The site addressed here on 6,7-dimethyl-8-ribityllumazine synthase from Dehalococcoides mccartyi is a patchwork of loops and helix ends, where charged side chains and exposed backbone lie among a few nonpolar groups. A binder must make up for the water it strips from this largely polar surface.

Target sequence: MGKEFSGVLNGQGLKIALVVSRFNEFITSKLLSGAKDSLERHGVSADNTDVAWVPGAFEIPLVAQKLAKSGRYDAVVCLGAVIRGSTPHFEYVSSEVSKGIARVGLDAGLPVIFGVITADSIEQAIERAGTKMGNKGFDAATQAIEVANLMKNLT

Starting nanobody (VHH): QVQLQESGGGLVQPGGSLRLSCAASGFTSSYGAMNWVRQAPGEGREWVSSIRLNNGDTYYADSVKGRFTIARDNVKNTLYLLMDSLKSDDTAVYYCARRPGVAYGGVEYIDSWGQGTQVTVSS

Computed backbone of the complex, before any changes:
């Protein structure tokens, strides 16, 4: 049997940045609350958590890149909401944001987590922000902890 | 188990130079950060410099920026601190330290410490 690598959900000692878009703030504020809840439950100190607000989801990759390259953080969690009908040019924005976030993580060599809702309606977005479908912000922060700890174990 | 052993400390005049070395063993990961941390007499430990293991990015405290250089020899698994333009304020015990995450700064969450090497800057 080959080696099996995993990351534990212990956030003690981790320094985390949250990048949150203000556009669709009625959704993204719930994503932020969920992310903070996950970090707290997994032992990430509030003093080790920084929040950067950006105007919209399109600005997320640039700010995430600056934070990831600063050396101050073990992981970056990107939180936003791109909603068809509310966000002009929905297809291009969602594609560019997702590709940009992925590239930042690869370039910086640390977890940069996609916690952006892409939804066909406001109702669908609400369901993913702490109601019937859980909270994508909570899940993204949990993933950041897991991946950061996984990276420590890889040789 | 990570083992860290510093060397290269000594007495030097202001404006002088020293090179500290830290032999590291017991880790094979290319992730995390190696650090230099110093402690002056009667003071707390002060972070000096870091190097990320995965990409070699370097970071420096404002008090040493432009004067100190951190470097790593991956073949020898050795960390260096090249100290130029030394001042009396640089007098301290210098520690090599490993942080398992990539963030720099501060002395929190370091999981391995060397025993330290004394640097004394006096005329």

All structures and binding outcomes here are computed predictions, and none has been measured. Numbering is sequential along each chain and follows no antibody scheme. Every mutation is in the binder, and each mutant is made from the running best.

## Mutant 1: Asp57Tyr

Asp57Tyr, in CDR2, ranks higher than the starting design and becomes the running best. The aspartate has no lasting contact, whereas the tyrosine rests against target Lys69, and binder Tyr59 gains a hydrogen bond to that lysine's backbone. An aromatic ring probably suits the lysine's long hydrocarbon stem.

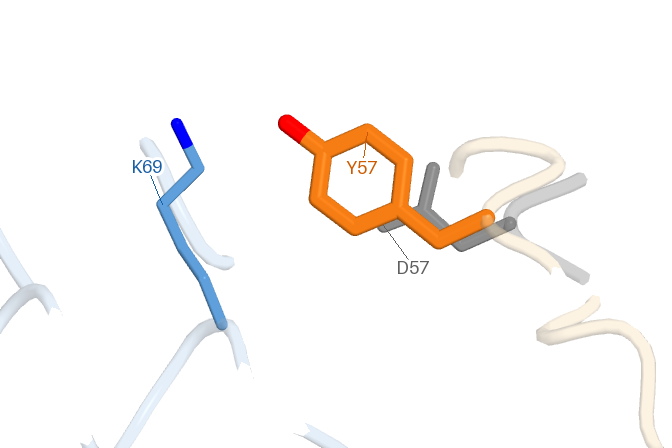
Asp57Tyr beside target Lys69, with the old side chain gray, the new one orange and target residues blue. Dashes in these pictures mark polar contacts in a single prediction; the discussion ignores those that don't recur across predictions.

## Mutant 2: Pro100Leu/Tyr104Gln

With Pro100Leu/Tyr104Gln in CDR3, predicted binding is much weaker. In the running best, Pro100 lies against target Lys152, while Tyr104 covers target Gly71 and Arg72 and hydrogen-bonds through its backbone to Lys15 and Gly71. The mutant cannot be placed reliably, so its contacts offer no explanation.

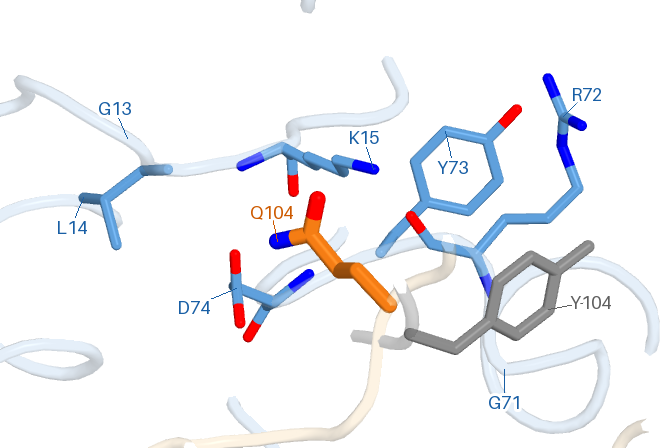
Tyr104Gln, overlaid on the earlier pose, near target Lys15, Gly71 and Arg72.

## Mutant 3: Arg52Leu/Gly106Leu

Arg52Leu/Gly106Leu ranks far lower. Arg52 in CDR2 donates a hydrogen bond to the backbone of target Ala68, which a leucine side chain cannot do, and Gly106 in CDR3 only grazes target Lys15. No dependable binding mode emerges, and either the missing donor or a stiffer loop could be responsible.

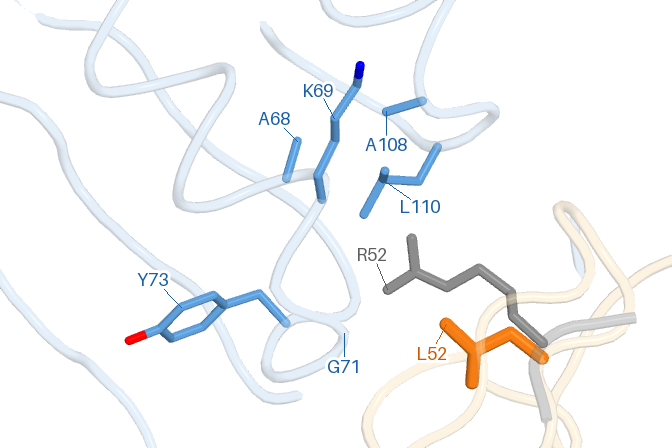
Arg52Leu among target Ala68, Tyr73, Ala108 and Leu110.

## Mutant 4: Arg52Ser/Tyr59Gln

The CDR2 pair Arg52Ser/Tyr59Gln greatly weakens predicted binding. Ser52 loses the bond to target Ala68. Gln59 bonds to the backbone of target Ser70, but gives up the tyrosine's bond to Lys69 and its packing against Ser70 and Gly71. A new bond from binder Asn54 to the backbone of target Ala108 apparently cannot compensate.

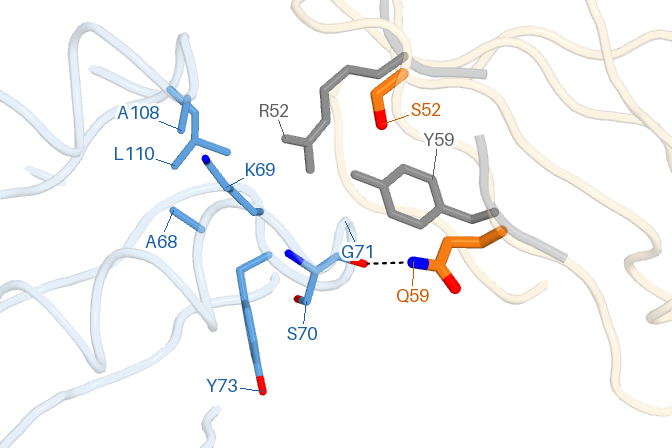
Arg52Ser/Tyr59Gln with target Ala68, Lys69, Ser70 and Gly71.

## Mutant 5: Asn54Tyr/Tyr109Asp

Asn54Tyr/Tyr109Asp ranks far below the running best. Beforehand, Asn54 in CDR2 hydrogen-bonds to the backbone of target Gly109, and Tyr109 in CDR3 touches target Gly13. The mutant's position on the target is too uncertain to show what either replacement does.

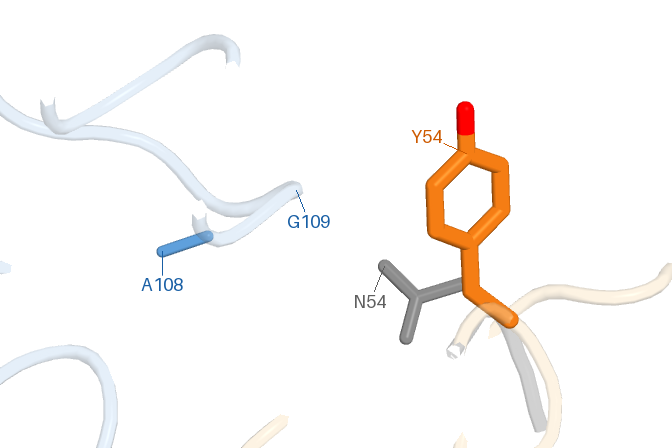
Asn54Tyr, overlaid on the earlier pose, beside target Ala108 and Gly109.

## Mutant 6: Tyr104Val/Tyr109Asp

Predicted binding is stronger with Tyr104Val/Tyr109Asp, and both CDR3 mutations are carried forward. Val104 no longer meets target Arg72 or Lys15, but keeps the packing and backbone-to-backbone bond with Gly71. Asp109 still touches target Gly13, and binder Glu108 gains a salt bridge to target Lys15. Neither ring seems essential, and the tolerance of Asp109 here casts suspicion on Asn54Tyr in mutant 5.

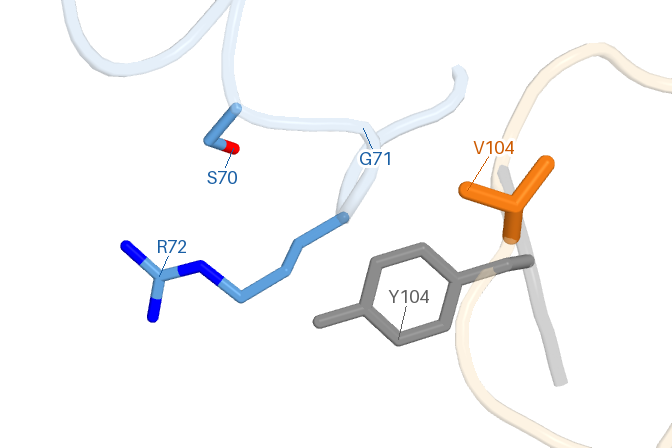
Tyr104Val beside target Ser70, Gly71 and Arg72.

## Mutant 7: Arg52Leu/Tyr59Arg

Arg52Leu/Tyr59Arg ranks much lower. It replaces two CDR2 side chains that bond to the target backbone at Ala68 and Lys69, including the ring that covers Ser70 and Gly71. Losing this grip on the helix end is a plausible cause, although there is no trustworthy model of the complex to confirm it.

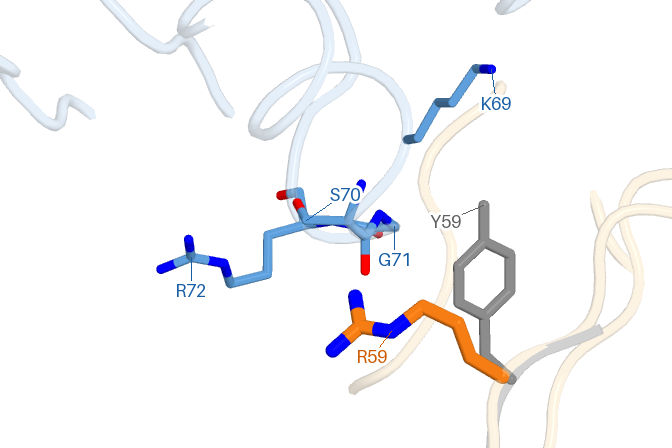
Tyr59Arg, overlaid on the earlier pose, along target Lys69 to Arg72.

## Mutant 8: Tyr59Arg/Gly101Ala

For Tyr59Arg/Gly101Ala, predicted binding is far weaker, and the binding mode is unresolved. Arg52 is retained, but the ring over target Ser70 and Gly71 is again removed. Gly101 in CDR3, which only brushes target Asp74 and Lys152, gains a methyl group. Tyr59Arg is the common factor with mutant 7, though neither mutant isolates it.

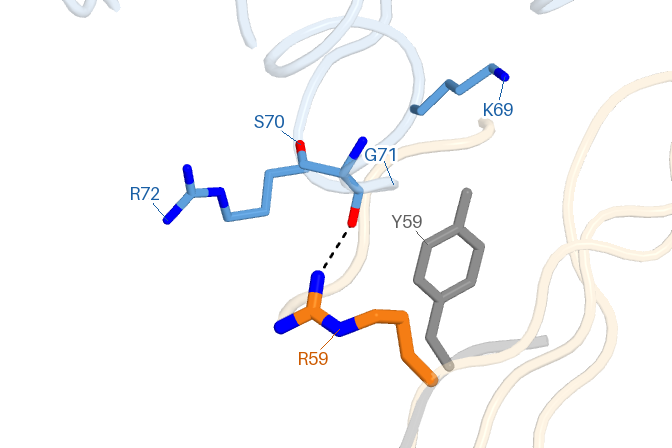
Tyr59Arg with target Lys69, Ser70, Gly71 and Arg72.

## Mutant 9: Pro100Asp/Val102Leu

Pro100Asp/Val102Leu, in CDR3, ranks far lower. Asp100 lies against target Lys152 as proline did, without forming a salt bridge. Leu102 keeps the backbone bond to target Asp74 and the contact with Leu110, but no longer packs against Asp74. Binder Tyr59 and Glu108 lose their bonds to target Lys69 and Lys15, respectively, suggesting a wider disturbance.

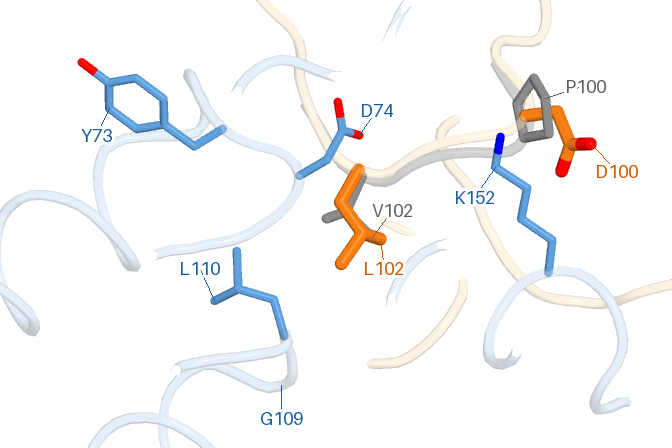
Pro100Asp/Val102Leu near target Asp74, Leu110 and Lys152.

## Mutant 10: Asn54Glu/Tyr59Pro

Asn54Glu/Tyr59Pro leaves predicted binding much weaker. Neither new CDR2 residue holds a contact, so the bonds to the target backbone at Gly109 and Lys69 disappear, as does that from binder Asn55 to target Ala108. Proline offers neither an aromatic face nor a hydroxyl, and may also distort the binder's backbone.

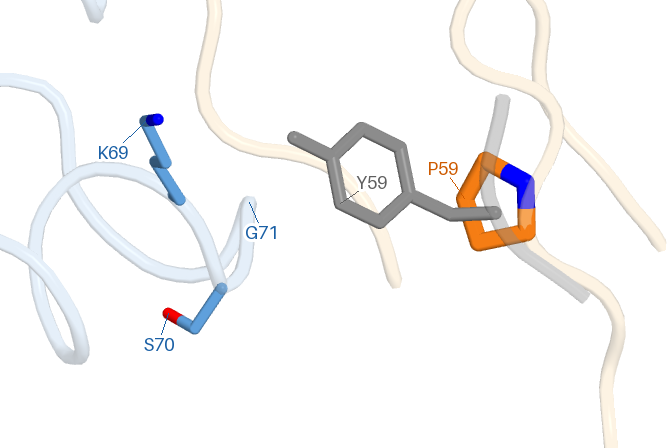
Tyr59Pro opposite target Lys69, Ser70 and Gly71.

## Mutant 11: Asn54Leu/Gly101Tyr

Asn54Leu/Gly101Tyr ranks higher and becomes the running best. Where glycine hardly reached the target, Tyr101 fits against Leu14, Asp74, Ala148, Asn149 and Lys152, hydrogen-bonding to the last two. Leu54 trades a hydrogen bond with target Gly109 for packing, and the salt bridge of binder Glu108 is lost. The tyrosine probably drives the gain by filling a partly polar hollow, but Leu54 may contribute.

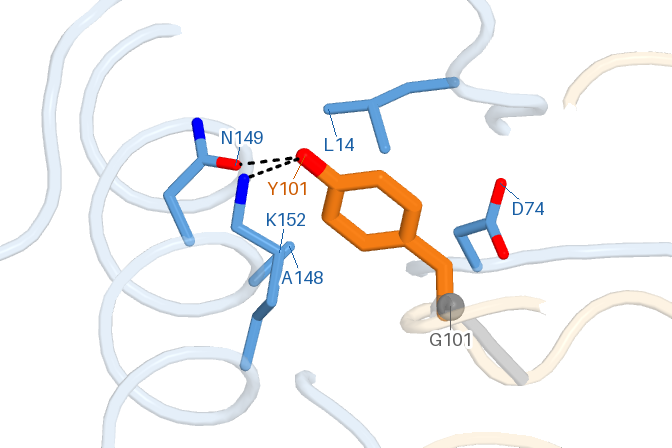
Gly101Tyr among target Leu14, Asp74, Ala148, Asn149 and Lys152.

## Mutant 12: Pro100Leu

Pro100Leu leaves the ranking essentially unchanged and is not kept. Leucine takes over proline's contact with target Lys152, which binder Tyr31 in CDR1 now also touches. Either nonpolar side chain seems adequate. This points toward Tyr104Gln as the liability in mutant 2, although the surrounding sequence has since changed.

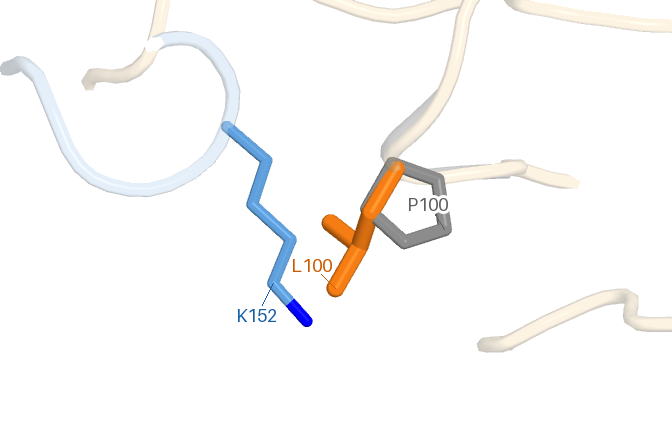
Pro100Leu beside target Lys152.

## Mutant 13: Val102Leu

Val102Leu alone makes predicted binding far weaker. The backbone bond to target Asp74 and the contact with Leu110 survive, but packing against Asp74 does not. In CDR2, Arg52, Leu54 and Tyr57 lose contacts with target Ala68, Gly109 and Lys69, respectively. The longer side chain probably shifts the binder out of a close fit, which could also account for mutant 9.

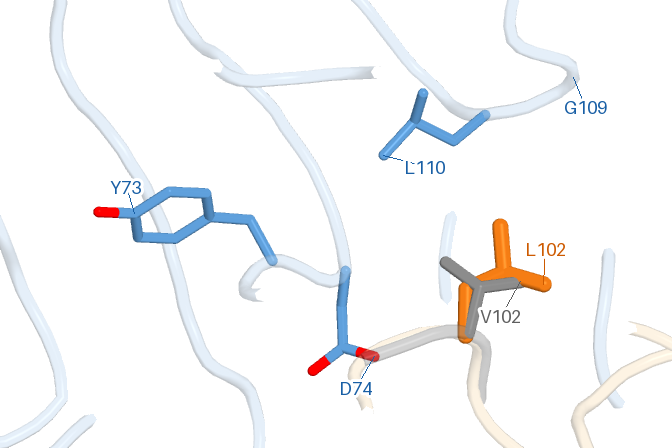
Val102Leu among target Tyr73, Asp74, Gly109 and Leu110.

## Mutant 14: Tyr57Phe/Tyr101Gly

Tyr57Phe/Tyr101Gly ranks lower. Phe57 still rests on target Lys69 but lacks the hydrogen bond that Tyr57 makes to the backbone of target Asp107 in the running best. Gly101 vacates the hollow beside target Asn149. These losses apparently outweigh the contacts gained by binder Tyr31 and Glu108, though their shares cannot be separated.

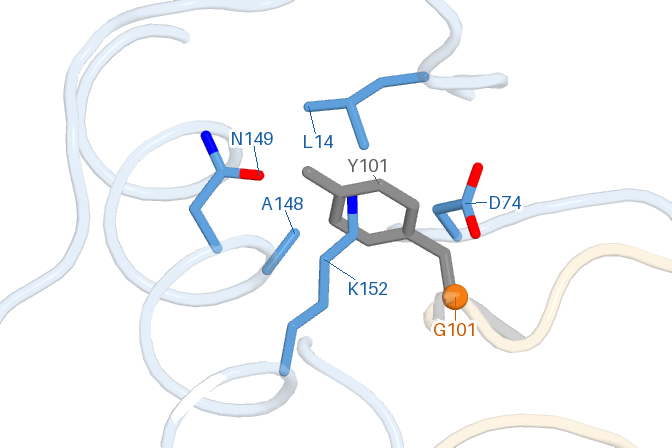
Tyr101Gly with target Leu14, Asp74, Asn149 and Lys152.

## Mutant 15: Tyr101Gly/Val104Arg

Predicted binding weakens with Tyr101Gly/Val104Arg. Gly101 gives up the tyrosine's packing and hydrogen bonds. Arg104 keeps the backbone bond to target Gly71 and reaches Arg72, bringing two positive charges together. Binder Arg52 and Arg99 also lose their bonds to the target backbone. Both the emptied hollow and charge repulsion may play a part.

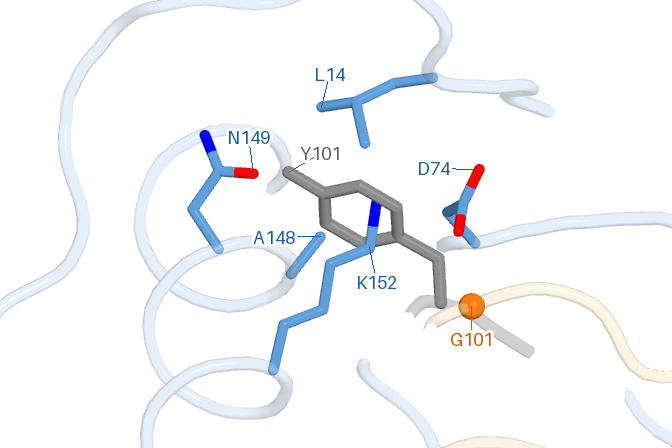
Tyr101Gly near target Asp74, Ala148, Asn149 and Lys152.

## Mutant 16: Tyr101His/Ala103His

Tyr101His/Ala103His, in CDR3, ranks lower than the running best. His101 touches only target Asp74 and Lys152, without the tyrosine's hydrogen bonds. His103 keeps alanine's contacts, adding target Arg72 and another bond to Asp74. Binder Ser29, Tyr31 and Glu108 gain contacts, but Pro100 leaves target Lys152, and binder Arg99 loses its bond to Gly13 and its salt bridge to Asp74. The new interactions seem to be worth less than those they replace.

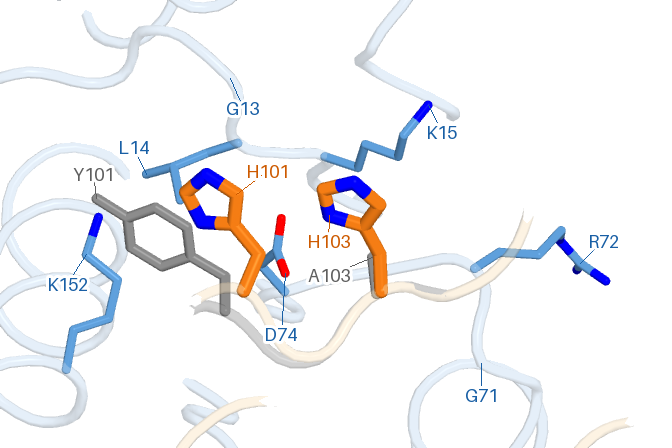
Tyr101His/Ala103His with target Lys15, Arg72, Asp74 and Lys152.

## What the target asks of a binder

The best design overall is mutant 11, which carries Asn54Leu/Asp57Tyr/Gly101Tyr/Tyr104Val/Tyr109Asp. It ranks far higher than the starting design, and its interface is predicted with confidence.

Final sequence: QVQLQESGGGLVQPGGSLRLSCAASGFTSSYGAMNWVRQAPGEGREWVSSIRLLNGYTYYADSVKGRFTIARDNVKNTLYLLMDSLKSDDTAVYYCARRPYVAVGGVEDIDSWGQGTQVTVSS

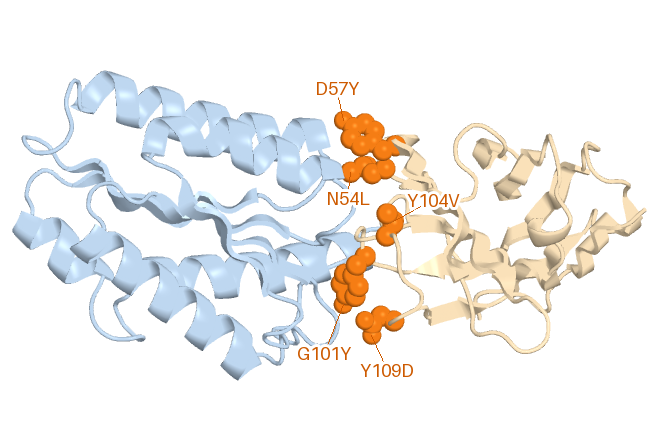
The final complex, with the target pale blue, the binder pale orange and side chains that differ from the start as orange spheres.

The predictions favor a CDR2 that satisfies exposed target backbone. Arg52 supplies a long donor to target Ala68 and Tyr73, and Asn55 bonds to Ala108. Tyrosines at binder positions 57 and 59 combine packing along target Lys69 to Gly71 with hydrogen bonds to the backbone, and leucine is accepted at 54.

In CDR3, they favor a close fit around target Asp74: Arg99 for the salt bridge, tyrosine at 101 for the neighboring hollow, and compact Val102, Ala103 and Val104, whose backbones bond to target Asp74 or Gly71. Position 100 accepts proline or leucine.

The clearest change to avoid is leucine at 102. On the less direct evidence of paired mutations, the predictions also disfavor replacing Arg52 or Tyr59, shrinking Tyr101, placing tyrosine at 54, and putting glutamine or arginine at 104.